# Fitting an antibody to a Reelin domain-containing protein

Let's begin with the surface our binder covers. On the target, a Reelin domain-containing protein, an acidic loop runs beside a patch of aliphatic and aromatic side chains, with a tryptophan and a valine forming another patch nearby. The binder is an antibody Fv, whose heavy chain (HC) covers the loop and the first patch while its light chain (LC) reaches the second.

Here is the target: MISKLLVALVLCWGVQSFPDGAPIDTCVKERQNQPNHGQHRTQPISSLPYRVVASSMLFGPNTPITVTIEGAETFKGFFLQARSIDTDQWIGTWENAPNTTIHPECSSITHADPKEKLRAVLLWRAPPDAQGRVYFTGTVLKNYSTFWSNLIAEAPQDAAQLQILG

And here is the starting antibody: VH: QVQLQESGGGLVQPRGSLKLSCAASGFTTNNVLMNWVRQAPGKGLEWVARIVHIFGDVATYYADSVRDRFTISRDDSQSMLYLQMNNLKTEDTGIYYCVRKYLSIPPEYWGQGTTLTVSS VL: DIQLTQSPSSLAVSAGEKVTMNCKSSQNLSTGDNKYTYLAWYRQKPGQSPKLLIYWDSTRASGVPDRFTGSGSGTDFTLTISSVQAEDLAVYYCKQTIKGITFGGGTKLEIK

Here is the predicted structure of the unmutated complex.
Amino acid sequence: MISKLLVALVLCWGVQSFPDGAPIDTCVKERQNQPNHGQHRTQPISSLPYRVVASSMLFGPNTPITVTIEGAETFKGFFLQARSIDTDQWIGTWENAPNTTIHPECSSITHADPKEKLRAVLLWRAPPDAQGRVYFTGTVLKNYSTFWSNLIAEAPQDAAQLQILG
Amino acid sequence: QVQLQESGGGLVQPRGSLKLSCAASGFTTNNVLMNWVRQAPGKGLEWVARIVHIFGDVATYYADSVRDRFTISRDDSQSMLYLQMNNLKTEDTGIYYCVRKYLSIPPEYWGQGTTLTVSS
Amino acid sequence: DIQLTQSPSSLAVSAGEKVTMNCKSSQNLSTGDNKYTYLAWYRQKPGQSPKLLIYWDSTRASGVPDRFTGSGSGTDFTLTISSVQAEDLAVYYCKQTIKGITFGGGTKLEIK
């Protein structure tokens, strides 16, 4: 007779790689936005094979902003959070997208599957009662041992609109 | 390790001007949030000004008590943060701290403080 | 405009005793759907600059001993020191960052 306790223990002790997305505590630990991948460390920014680009940094009430991750190489995972430039606090919400998980508690969105991806298009929406400037930060993972953390989404080619307030 | 050192404090008469400096070592200039925080003698902490640098864009913010009198600025080539203070009042007397952190990362770093005295 | 009121303004305890101090905000310090509260605690030892102890109301900063515990919700927050040590002689400040930046008036802790 096999104990139900033994089966439950096996199911609870999973892999630390987060193939189904980053857990919520990724937002609050000292190593924010970084996966806990043992001795593996973030890659140099100079080696980043992806672009993470936001369609705008300016928002008014309910303003939508698209954040795109893409490059010549595939990636298996990502974790992005949105923060106010003005206060450095979490702000706004993400809209649901296929194969993503949203953590509203820290205005973040992560992958929900371990599949290789060439592109992710994510939609962020400003609060209904605020205006200001937002930035997007996080991690893109090529695989378990290879990831780039503390990325900040770039402004688009029309970044001149980001100089409006000084 | 990261080290911050304020300088430029001193004794100034009311309506005078003074420029505070904060030098950093071990701290990069990109994607940082920087503040000045002051503390009047025997009193609590008061936020004064904030500057944020992201993608070459610079945003500045001021407490109401200092708006239009104080200007926060930076010189990335020298890793310096400045506070230009004009039209000083006796209420501006206190210790001024430089506070820096990288965006989105919890640890923050405080300097030792520099003292401003505004009196006639 | 958010006001933070700390109480008591000062207290004195013996080493090893438990200390509780409070911070009350004029407004809720949480936003939207997130569960995190933009309330921090700082310790300022005599003659030193402030040091961050607690952020997001209950998260210890790196290197902060387990005897420091932050708690609270909404508008009422508490810093607890479970067994006070001589080195805890300081003034303690709360800070909010949900709208602008505001510090409380401080609580002075003395060790008998």
């Amino acid at each position: 007779m096999i104990s139900k306790l033994l089966v439950a223990l096996v199911l609870c002790w999973g892999v630390q790689s987060f193939p189904d997305g980053a857990p919520i505590d990724t937002c609050v630990k000292e190593r924010q936005n970084q996966p806990n991948h043992g001795q593996h460390r973030t890659q140099p920014i100079s080696s980043l094979p992806y672009r993470v680009v936001a369609s705008s940094m300016l928002f008014g009430p309910n303003t939508p902003i698209t954040v795109t991750i893409e490059g010549a190489e595939t990636f298996k995972g990502f974790f992005l959070q949105a923060r106010s430039i003005d206060t450095d606090q979490w702000i706004g919400t993400w809209e649901n997208a296929p194969n993503t998980t949203i953590h509203p508690e820290c205005s973040s969105i992560t992958h929900a599957d371990p599949k290789e991806k060439l592109r992710a298009v994510l939609l962020w929406r400003a609060p209904p009662d605020a205006q200001g400037r937002v930035y997007f930060t996080g991690t893109v993972l090529k695989n378990y041992s290879t990831f780039w953390s503390n990325l900040i989404a770039e402004a688009p080619q029309d970044a001149a609109q980001l100089q409006i307030l000084g | 390790q990261v080290q911050l050192q304020e300088s430029g404090g001193g004794l100034v008469q009311p309506r005078g001007s003074l420029k505070l400096s904060c030098a950093a070592s071990g701290f990069t200039t990109n994607n940082v949030l920087m503040n000045w925080v002051r503390q009047a003698p025997g009193k609590g902490l008061e936020w004064v000004a904030r500057i944020v640098h992201i993608f070459g864009d610079v945003a500045t913010y001021y407490a109401d008590s200092v708006r239009d009198r104080f200007t926060i600025s930076r010189d990335d080539s020298q890793s310096m943060l400045y506070l230009q203070m004009n039209n000083l009042k006796t209420e501006d007397t206190g210790i001024y701290y430089c506070v820096r952190k990288y965006l989105s990362i919890p640890p923050e770093y405080w300097g030792q403080g520099t003292t401003l005295t505004v009196s006639s | 405009d958010i006001q933070l009121t700390q109480s008591p303004s000062s207290l004195a305890v013996s080493a090893g005793e438990k200390v509780t101090m409070n911070c009350k905000s004029s407004q809720n310090l949480s936003t939207g759907d997130n569960k995190y509260t933009y309330l921090a605690w700082y310790r300022q030892k005599p003659g030193q600059s402030p040091k961050l102890l607690i952020y997001w109301d209950s998260t210890r900063a790196s290197g902060v001993p387990d005897r420091f515990t932050g708690s609270g919700s909404g508008t009422d927050f508490t810093l607890t020191i479970s067994s006070v040590q001589a080195e805890d002689l300081a003034v303690y400040y709360c800070k909010q960052t949900i709208k602008g930046i505001t510090f409380g008036g401080g609580t002075k802790l003395e060790i008998k």

Every binding verdict comes from a computed interface, so structures and outcomes alike are predictions, not measurements. Residues are numbered sequentially along each chain, and those without HC or LC belong to the target. We compare each mutant with the parent sequence, meaning the best design up to that point.

## The heavy-chain loops and CDR-L1

Our first mutant changes HC Ala59 to Val, HC Ile105 to Lys and LC Tyr38 to Pro. The alanine, in CDR-H2, grazes target Arg133, and the isoleucine, in CDR-H3, just reaches Gln32 and Asn150. The tyrosine, in CDR-L1, rests against target Gln89 and hydrogen-bonds to the backbone of Trp90.

This variant is predicted to bind the target better, and it becomes the parent sequence. HC Val59 now settles against Arg133 and HC Lys105 against Asn150, while LC Pro38 keeps the Gln89 contact but gives up the hydrogen bond. Elsewhere, LC Asn34 and LC Tyr55 gain hydrogen bonds to the target backbone, and HC Ser104 loses its bond to Asp88. Closer packing may outweigh the losses, but we cannot credit any single substitution.

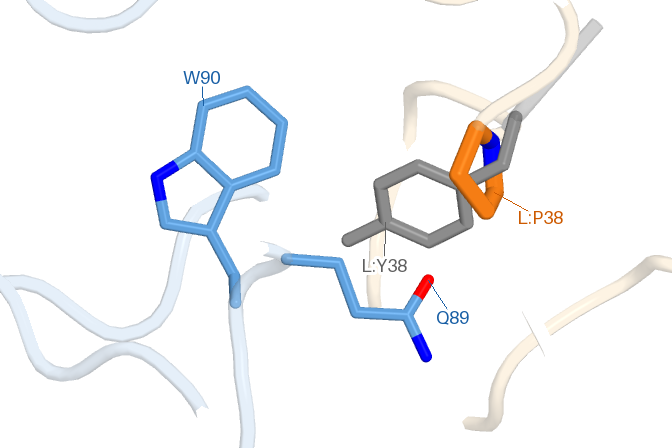
LC Tyr38 to Pro beside target Gln89 and Trp90, with the old side chain gray, the new one orange and target residues blue. In every panel, a dashed line is a polar contact in that particular model; some don't hold up in repeat predictions, and the text doesn't count them.

Now take HC Leu103 to Gly. This CDR-H3 leucine lies against target Tyr135 and Ile152.

Glycine here likely makes a far poorer binder than the parent sequence, so we keep leucine. The mutant has no reliable predicted pose. Presumably it suffers from losing the side chain that covers this hydrophobic patch, and glycine may also loosen the loop.

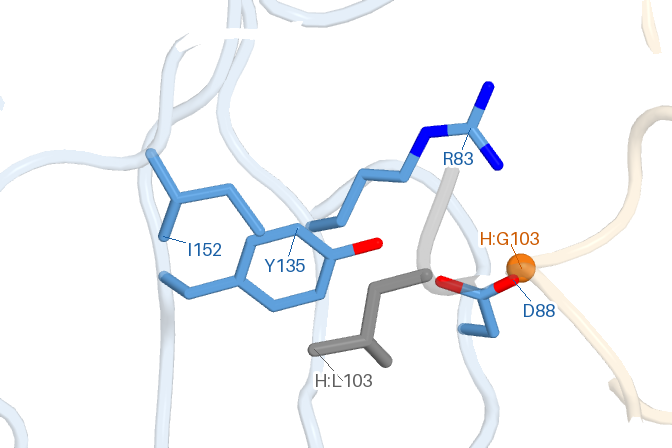
HC Leu103 to Gly, overlaid on the parent pose with target Arg83, Asp88, Tyr135 and Ile152.

Next come HC Leu33 to Pro and HC Phe55 to Ile. The CDR-H1 leucine contacts target Asp88, and the CDR-H2 phenylalanine spreads across Ile152, Ala153 and Glu154.

The binder bearing both is expected to engage the target far less tightly than the parent sequence does, and neither is kept. With no trustworthy pose, we have no new contacts to read. Proline might distort the backbone next to Asp88, or the beta-branched isoleucine might fit poorly; this pair cannot tell us which.

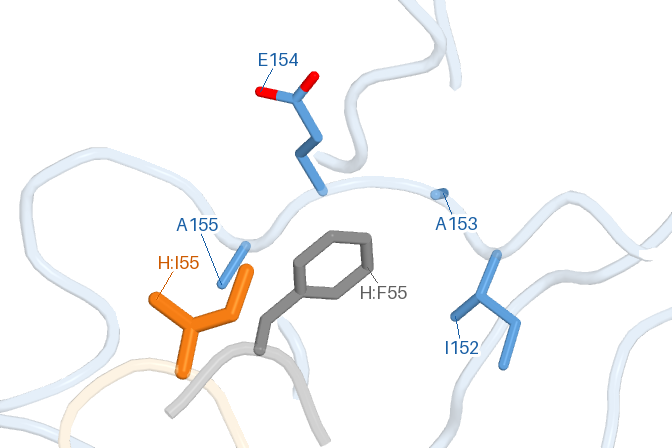
HC Phe55 to Ile, overlaid on the parent pose with target Ile152, Ala153, Glu154 and Ala155.

Over in CDR-L1, we have LC Tyr36 to His. The tyrosine ring leans on target Val28 and Trp90.

The histidine variant is predicted to bind about as well, and the parent sequence stands. Histidine touches the same residues, which suggests that a smaller aromatic ring can do this job.

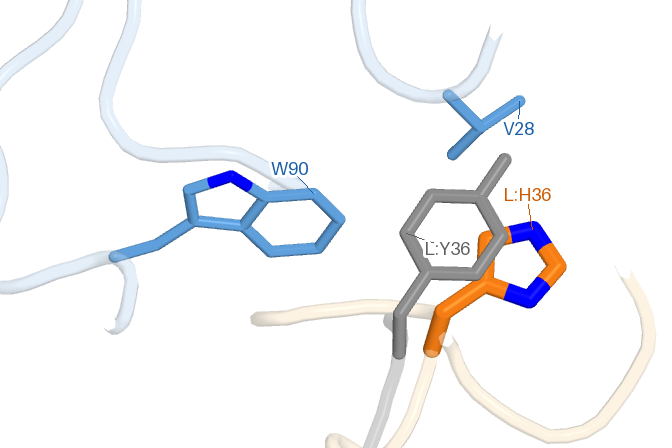
LC Tyr36 to His beside target Val28 and Trp90.

## Around target Asp88 and Tyr135

Consider HC Lys101 to Asp. In the parent sequence, this CDR-H3 lysine forms a salt bridge with target Asp88.

Aspartate here likely gives a much poorer binder, and it is dropped. No dependable pose emerges, but the chemistry suggests a reason: we have removed an attractive charge pair and brought a negative charge toward an acidic loop.

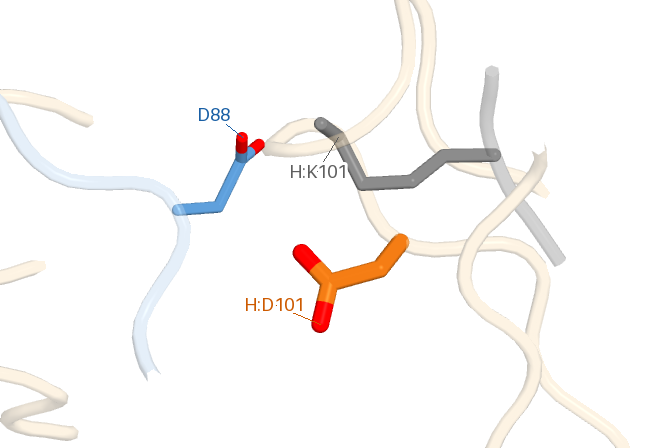
HC Lys101 to Asp, overlaid on the parent pose with target Asp88.

What about HC Lys101 to His together with HC Leu103 to Ile? The lysine pairs with target Asp88, and the leucine covers Tyr135 and Ile152.

This binder is predicted to engage the target far less tightly than the parent sequence, which stays in place. Its position on the target is uncertain. Histidine is shorter than lysine and mostly uncharged at neutral pH, so it probably cannot maintain the salt bridge, although the different branching of isoleucine could also contribute.

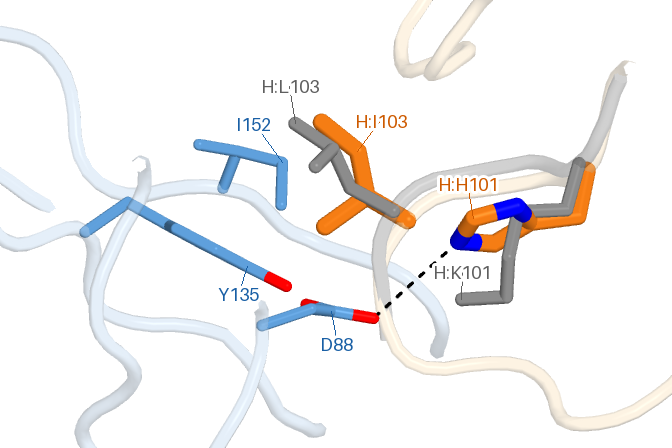
HC Lys101 to His and HC Leu103 to Ile with target Asp88, Tyr135 and Ile152.

The next mutant combines HC Asp57 to Thr with HC Ser104 to Asn. The CDR-H2 aspartate touches target Gln163. The CDR-H3 serine sits against Arg83, Tyr135 and Thr137, and its backbone hydrogen-bonds to Tyr135.

The variant is computed to bind about as well, and we do not carry it forward. HC Thr57 only skims Gln157 and Gln161, while HC Asn104 contacts and hydrogen-bonds to Thr137 but leaves the serine's other partners. Perhaps the gains and losses cancel, or perhaps neither side chain contributes much.

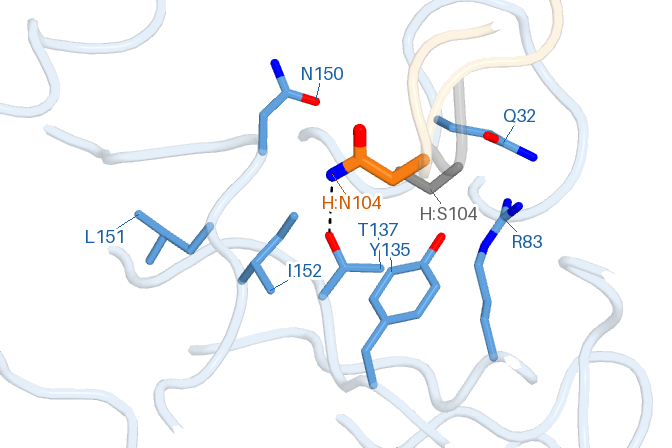
HC Ser104 to Asn among target residues including Arg83, Tyr135 and Thr137.

## CDR-H2 and its neighbours

Here we change HC Val59 to Ile and LC Ile98 to Met. The valine rests on target Arg133, and the CDR-L3 isoleucine brushes Thr87 and Gln89.

The result is likely on par with the parent sequence, which we retain. Both new residues keep the old partners, while HC Val52 loses its packing with Ile85 and HC Ser104 its packing with Tyr135. The new side chains seem to find nothing further to grip.

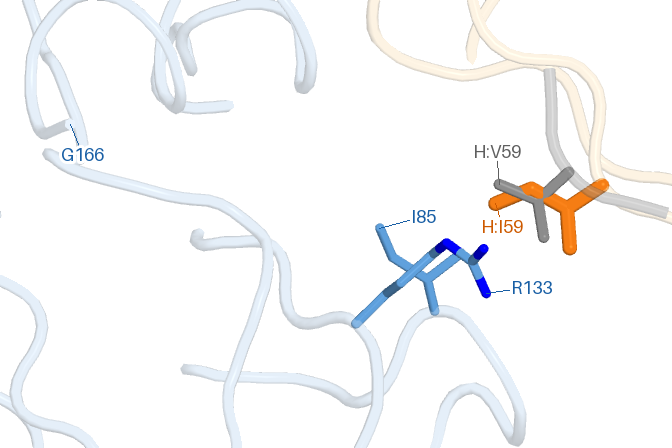
HC Val59 to Ile with target Ile85, Arg133 and Gly166.

Now we see HC Phe55 to Leu on its own. Recall that the ring lies across target Ile152, Ala153 and Glu154.

The binder bearing leucine is predicted to engage the target more tightly, and it becomes the parent sequence. HC Leu55 keeps Ile152 and Glu154 and trades Ala153 for Met57. In CDR-H3, the HC Ser104 backbone regains its hydrogen bond to Asp88 and HC Lys105 bonds to Asn150, though HC Leu103 and HC Ser104 lose some packing. Leucine may simply fit this hydrophobic edge better than a flat ring does. The earlier setback with isoleucine and proline is therefore unlikely to reflect a need for an aromatic residue here.

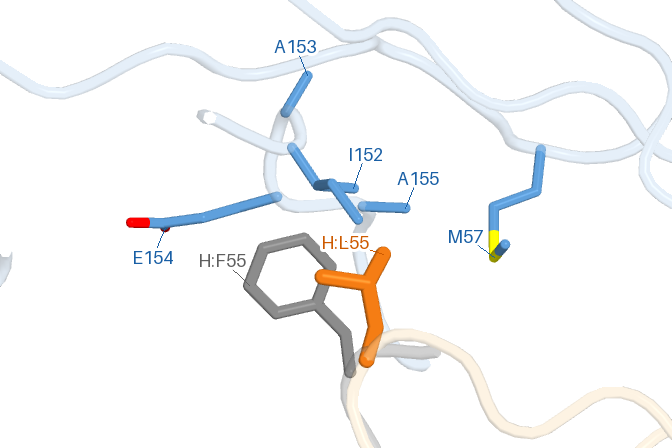
HC Phe55 to Leu with target Met57, Ile152, Ala153, Glu154 and Ala155.

Then come HC Val58 to Ser and HC Pro106 to Glu. The CDR-H2 valine has no consistent partner on the target, and the CDR-H3 proline lies against Glu30 and Gln32.

This variant is modelled to bind better, and both substitutions join the parent sequence. HC Ser58 hydrogen-bonds through its backbone to Gln163, and HC Glu106 keeps Gln32 while forming a salt bridge with Arg83. LC Asp33, meanwhile, slips off Pro104. Either new polar interaction could explain the gain.

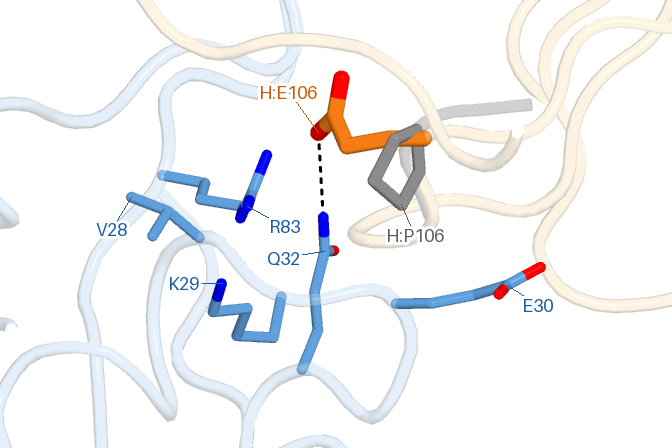
HC Pro106 to Glu among target residues including Glu30, Gln32 and Arg83.

## The acidic loop and the patches beside it

We return to CDR-H3 with HC Lys101 to Tyr and HC Leu103 to Asn. The lysine still pairs with target Asp88, and the leucine now contacts Asp88 and Tyr135.

Together they likely make a far poorer binder than the parent sequence, and we discard them. The mutant cannot be placed with confidence. It lacks both the positive charge and the hydrophobic side chain, and either loss could be responsible.

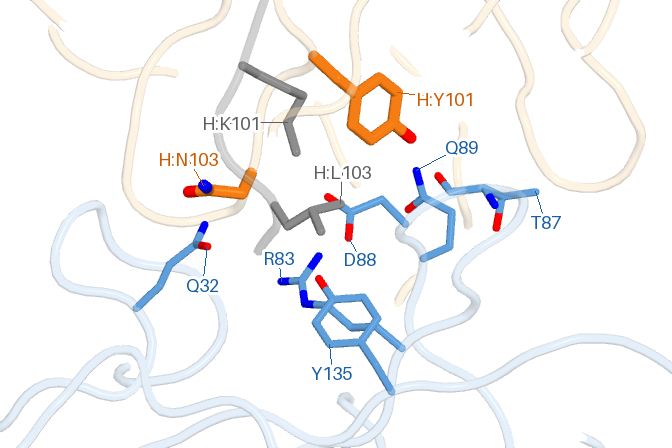
HC Lys101 to Tyr and HC Leu103 to Asn, overlaid on the parent pose near target Arg83, Asp88 and Tyr135.

Our next pair is HC Leu33 to Met and LC Ile98 to Leu. The heavy-chain leucine touches target Asp88, and the light-chain isoleucine grazes Thr87.

The binder bearing these is expected to engage the target more tightly, so it becomes the parent sequence. HC Met33 spans Thr87 as well as Asp88, while LC Leu98 still only grazes Thr87. HC Glu106 loses its Gln32 contact, and LC Tyr55 its hydrogen bond to the Val28 backbone. The longer, flexible methionine may follow the loop more closely, but its effect is not isolated.

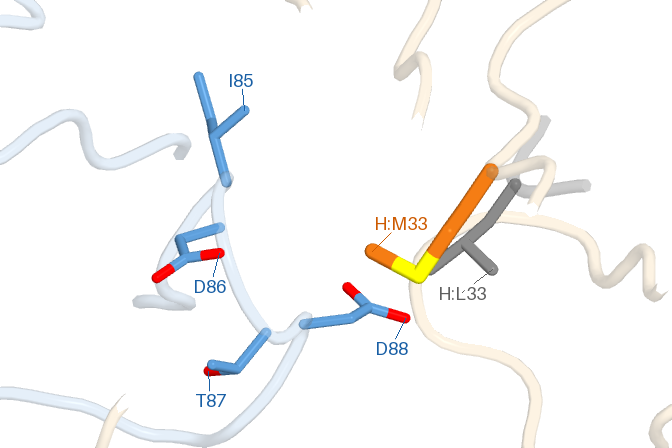
HC Leu33 to Met beside target Ile85, Asp86, Thr87 and Asp88.

Now we combine HC Ile54 to Leu, LC Tyr36 to Trp and LC Leu98 to Ile. The CDR-H2 isoleucine sits on target Tyr135 and Ile152, the tyrosine meets Val28, Trp90 and Glu105, and the leucine lightly touches Thr87.

This variant is predicted to bind worse, and the parent sequence is unchanged. HC Leu54 adds Ile85, LC Trp36 exchanges Glu105 for Ile24, and LC Ile98 makes no lasting contact. HC Tyr61 and HC Glu106 even gain hydrogen bonds, so the contacts do not readily explain the decline.

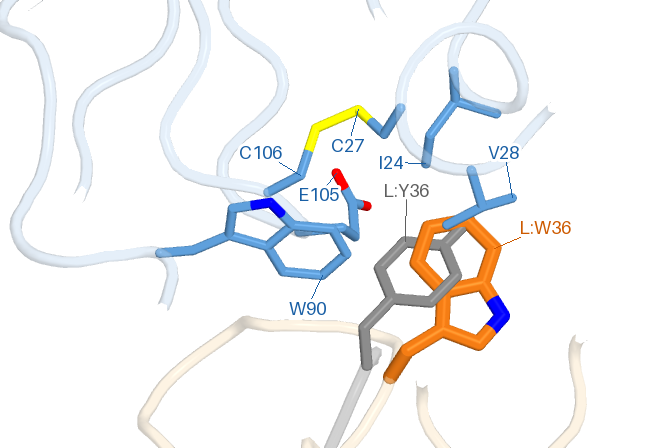
LC Tyr36 to Trp among target residues including Ile24, Val28, Trp90 and Glu105.

What happens with HC Ser104 to Gly? The serine rests against target Arg83, and its backbone hydrogen-bonds to Asp88 and Tyr135.

Glycine likely leaves the binder on par with the parent sequence, and serine stays. The Arg83 contact disappears, but the backbone bonds survive. Together with the asparagine mutant, this suggests that the side chain here matters rather little.

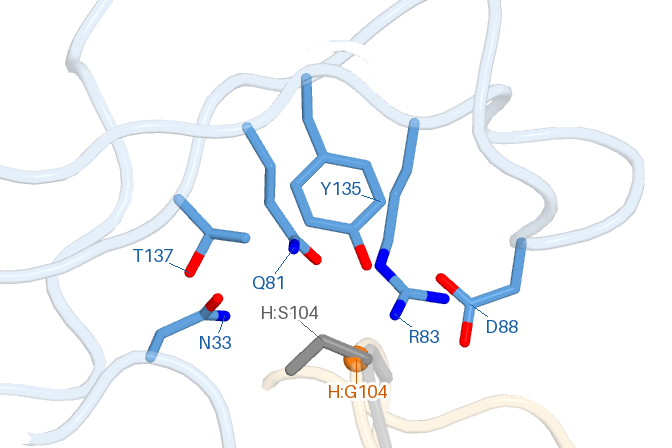
HC Ser104 to Gly among target residues including Arg83, Asp88 and Tyr135.

In CDR-L3, we have LC Gly100 to Leu. The glycine makes only glancing contact with target Thr87.

The binder bearing leucine is predicted to engage the target more tightly than the parent sequence does, and we keep it. Yet LC Leu100 also just skims Thr87, and HC Glu106 loses its salt bridge with Arg83. The contacts leave this gain unexplained, though replacing glycine might steady the loop.

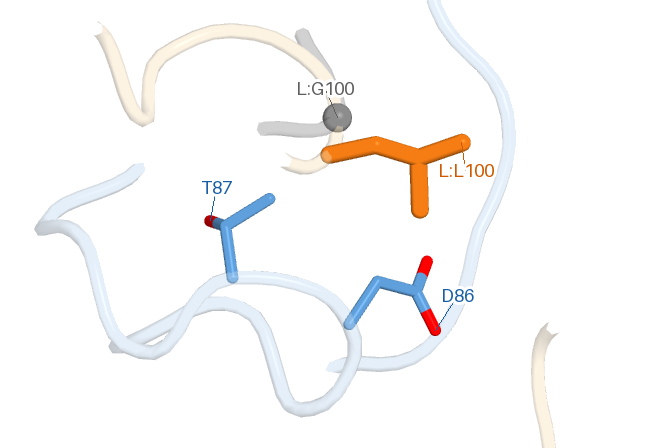
LC Gly100 to Leu beside target Asp86 and Thr87.

## The whole interface

That mutant is our best design overall, with a confidently modelled interface and far better predicted binding than the start. It carries HC Met33, HC Leu55, HC Ser58, HC Val59, HC Lys105 and HC Glu106, along with LC Pro38, LC Leu98 and LC Leu100.

Here is its sequence: VH: QVQLQESGGGLVQPRGSLKLSCAASGFTTNNVMMNWVRQAPGKGLEWVARIVHILGDSVTYYADSVRDRFTISRDDSQSMLYLQMNNLKTEDTGIYYCVRKYLSKEPEYWGQGTTLTVSS VL: DIQLTQSPSSLAVSAGEKVTMNCKSSQNLSTGDNKYTPLAWYRQKPGQSPKLLIYWDSTRASGVPDRFTGSGSGTDFTLTISSVQAEDLAVYYCKQTLKLITFGGGTKLEIK

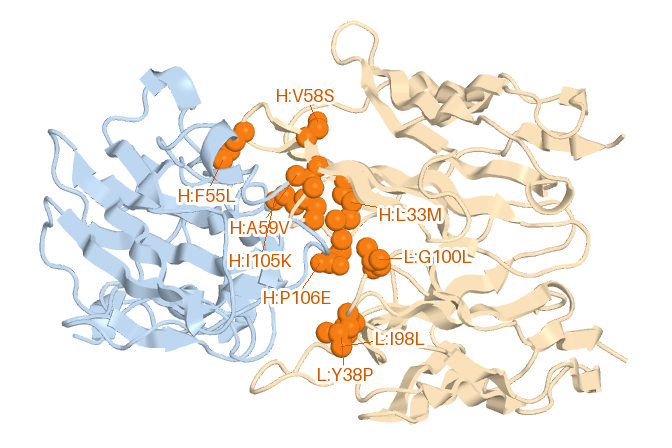
The whole final complex, with the target pale blue, the binder pale orange and side chains that differ from the start as orange spheres.

So what does this target want? The predictions favor a long, positive side chain at HC 101 facing target Asp88, and a hydrophobic leucine at HC 103 against Tyr135. Around that core, they favor aliphatic packing, with HC Ile54 and HC Leu55 over the Ile152 patch and HC Val59 against Arg133. The best design also holds the acidic loop with HC Met33 along Thr87 and Asp88, and with hydrogen bonds from HC Arg50 and HC Tyr61 to Asp86, though their separate contributions are untested.

On the light chain, the predictions support tyrosine or histidine at LC 36 against target Val28 and Trp90, and prefer leucine to glycine at LC 100. In CDR-H3, HC 104 appears to accept small or polar residues.

Above all, the predictions argue against reversing or removing the charge at HC 101 and against stripping the side chain from HC 103. Proline at HC 33 and tryptophan at LC 36 also deserve caution, although we see each only in company with other substitutions.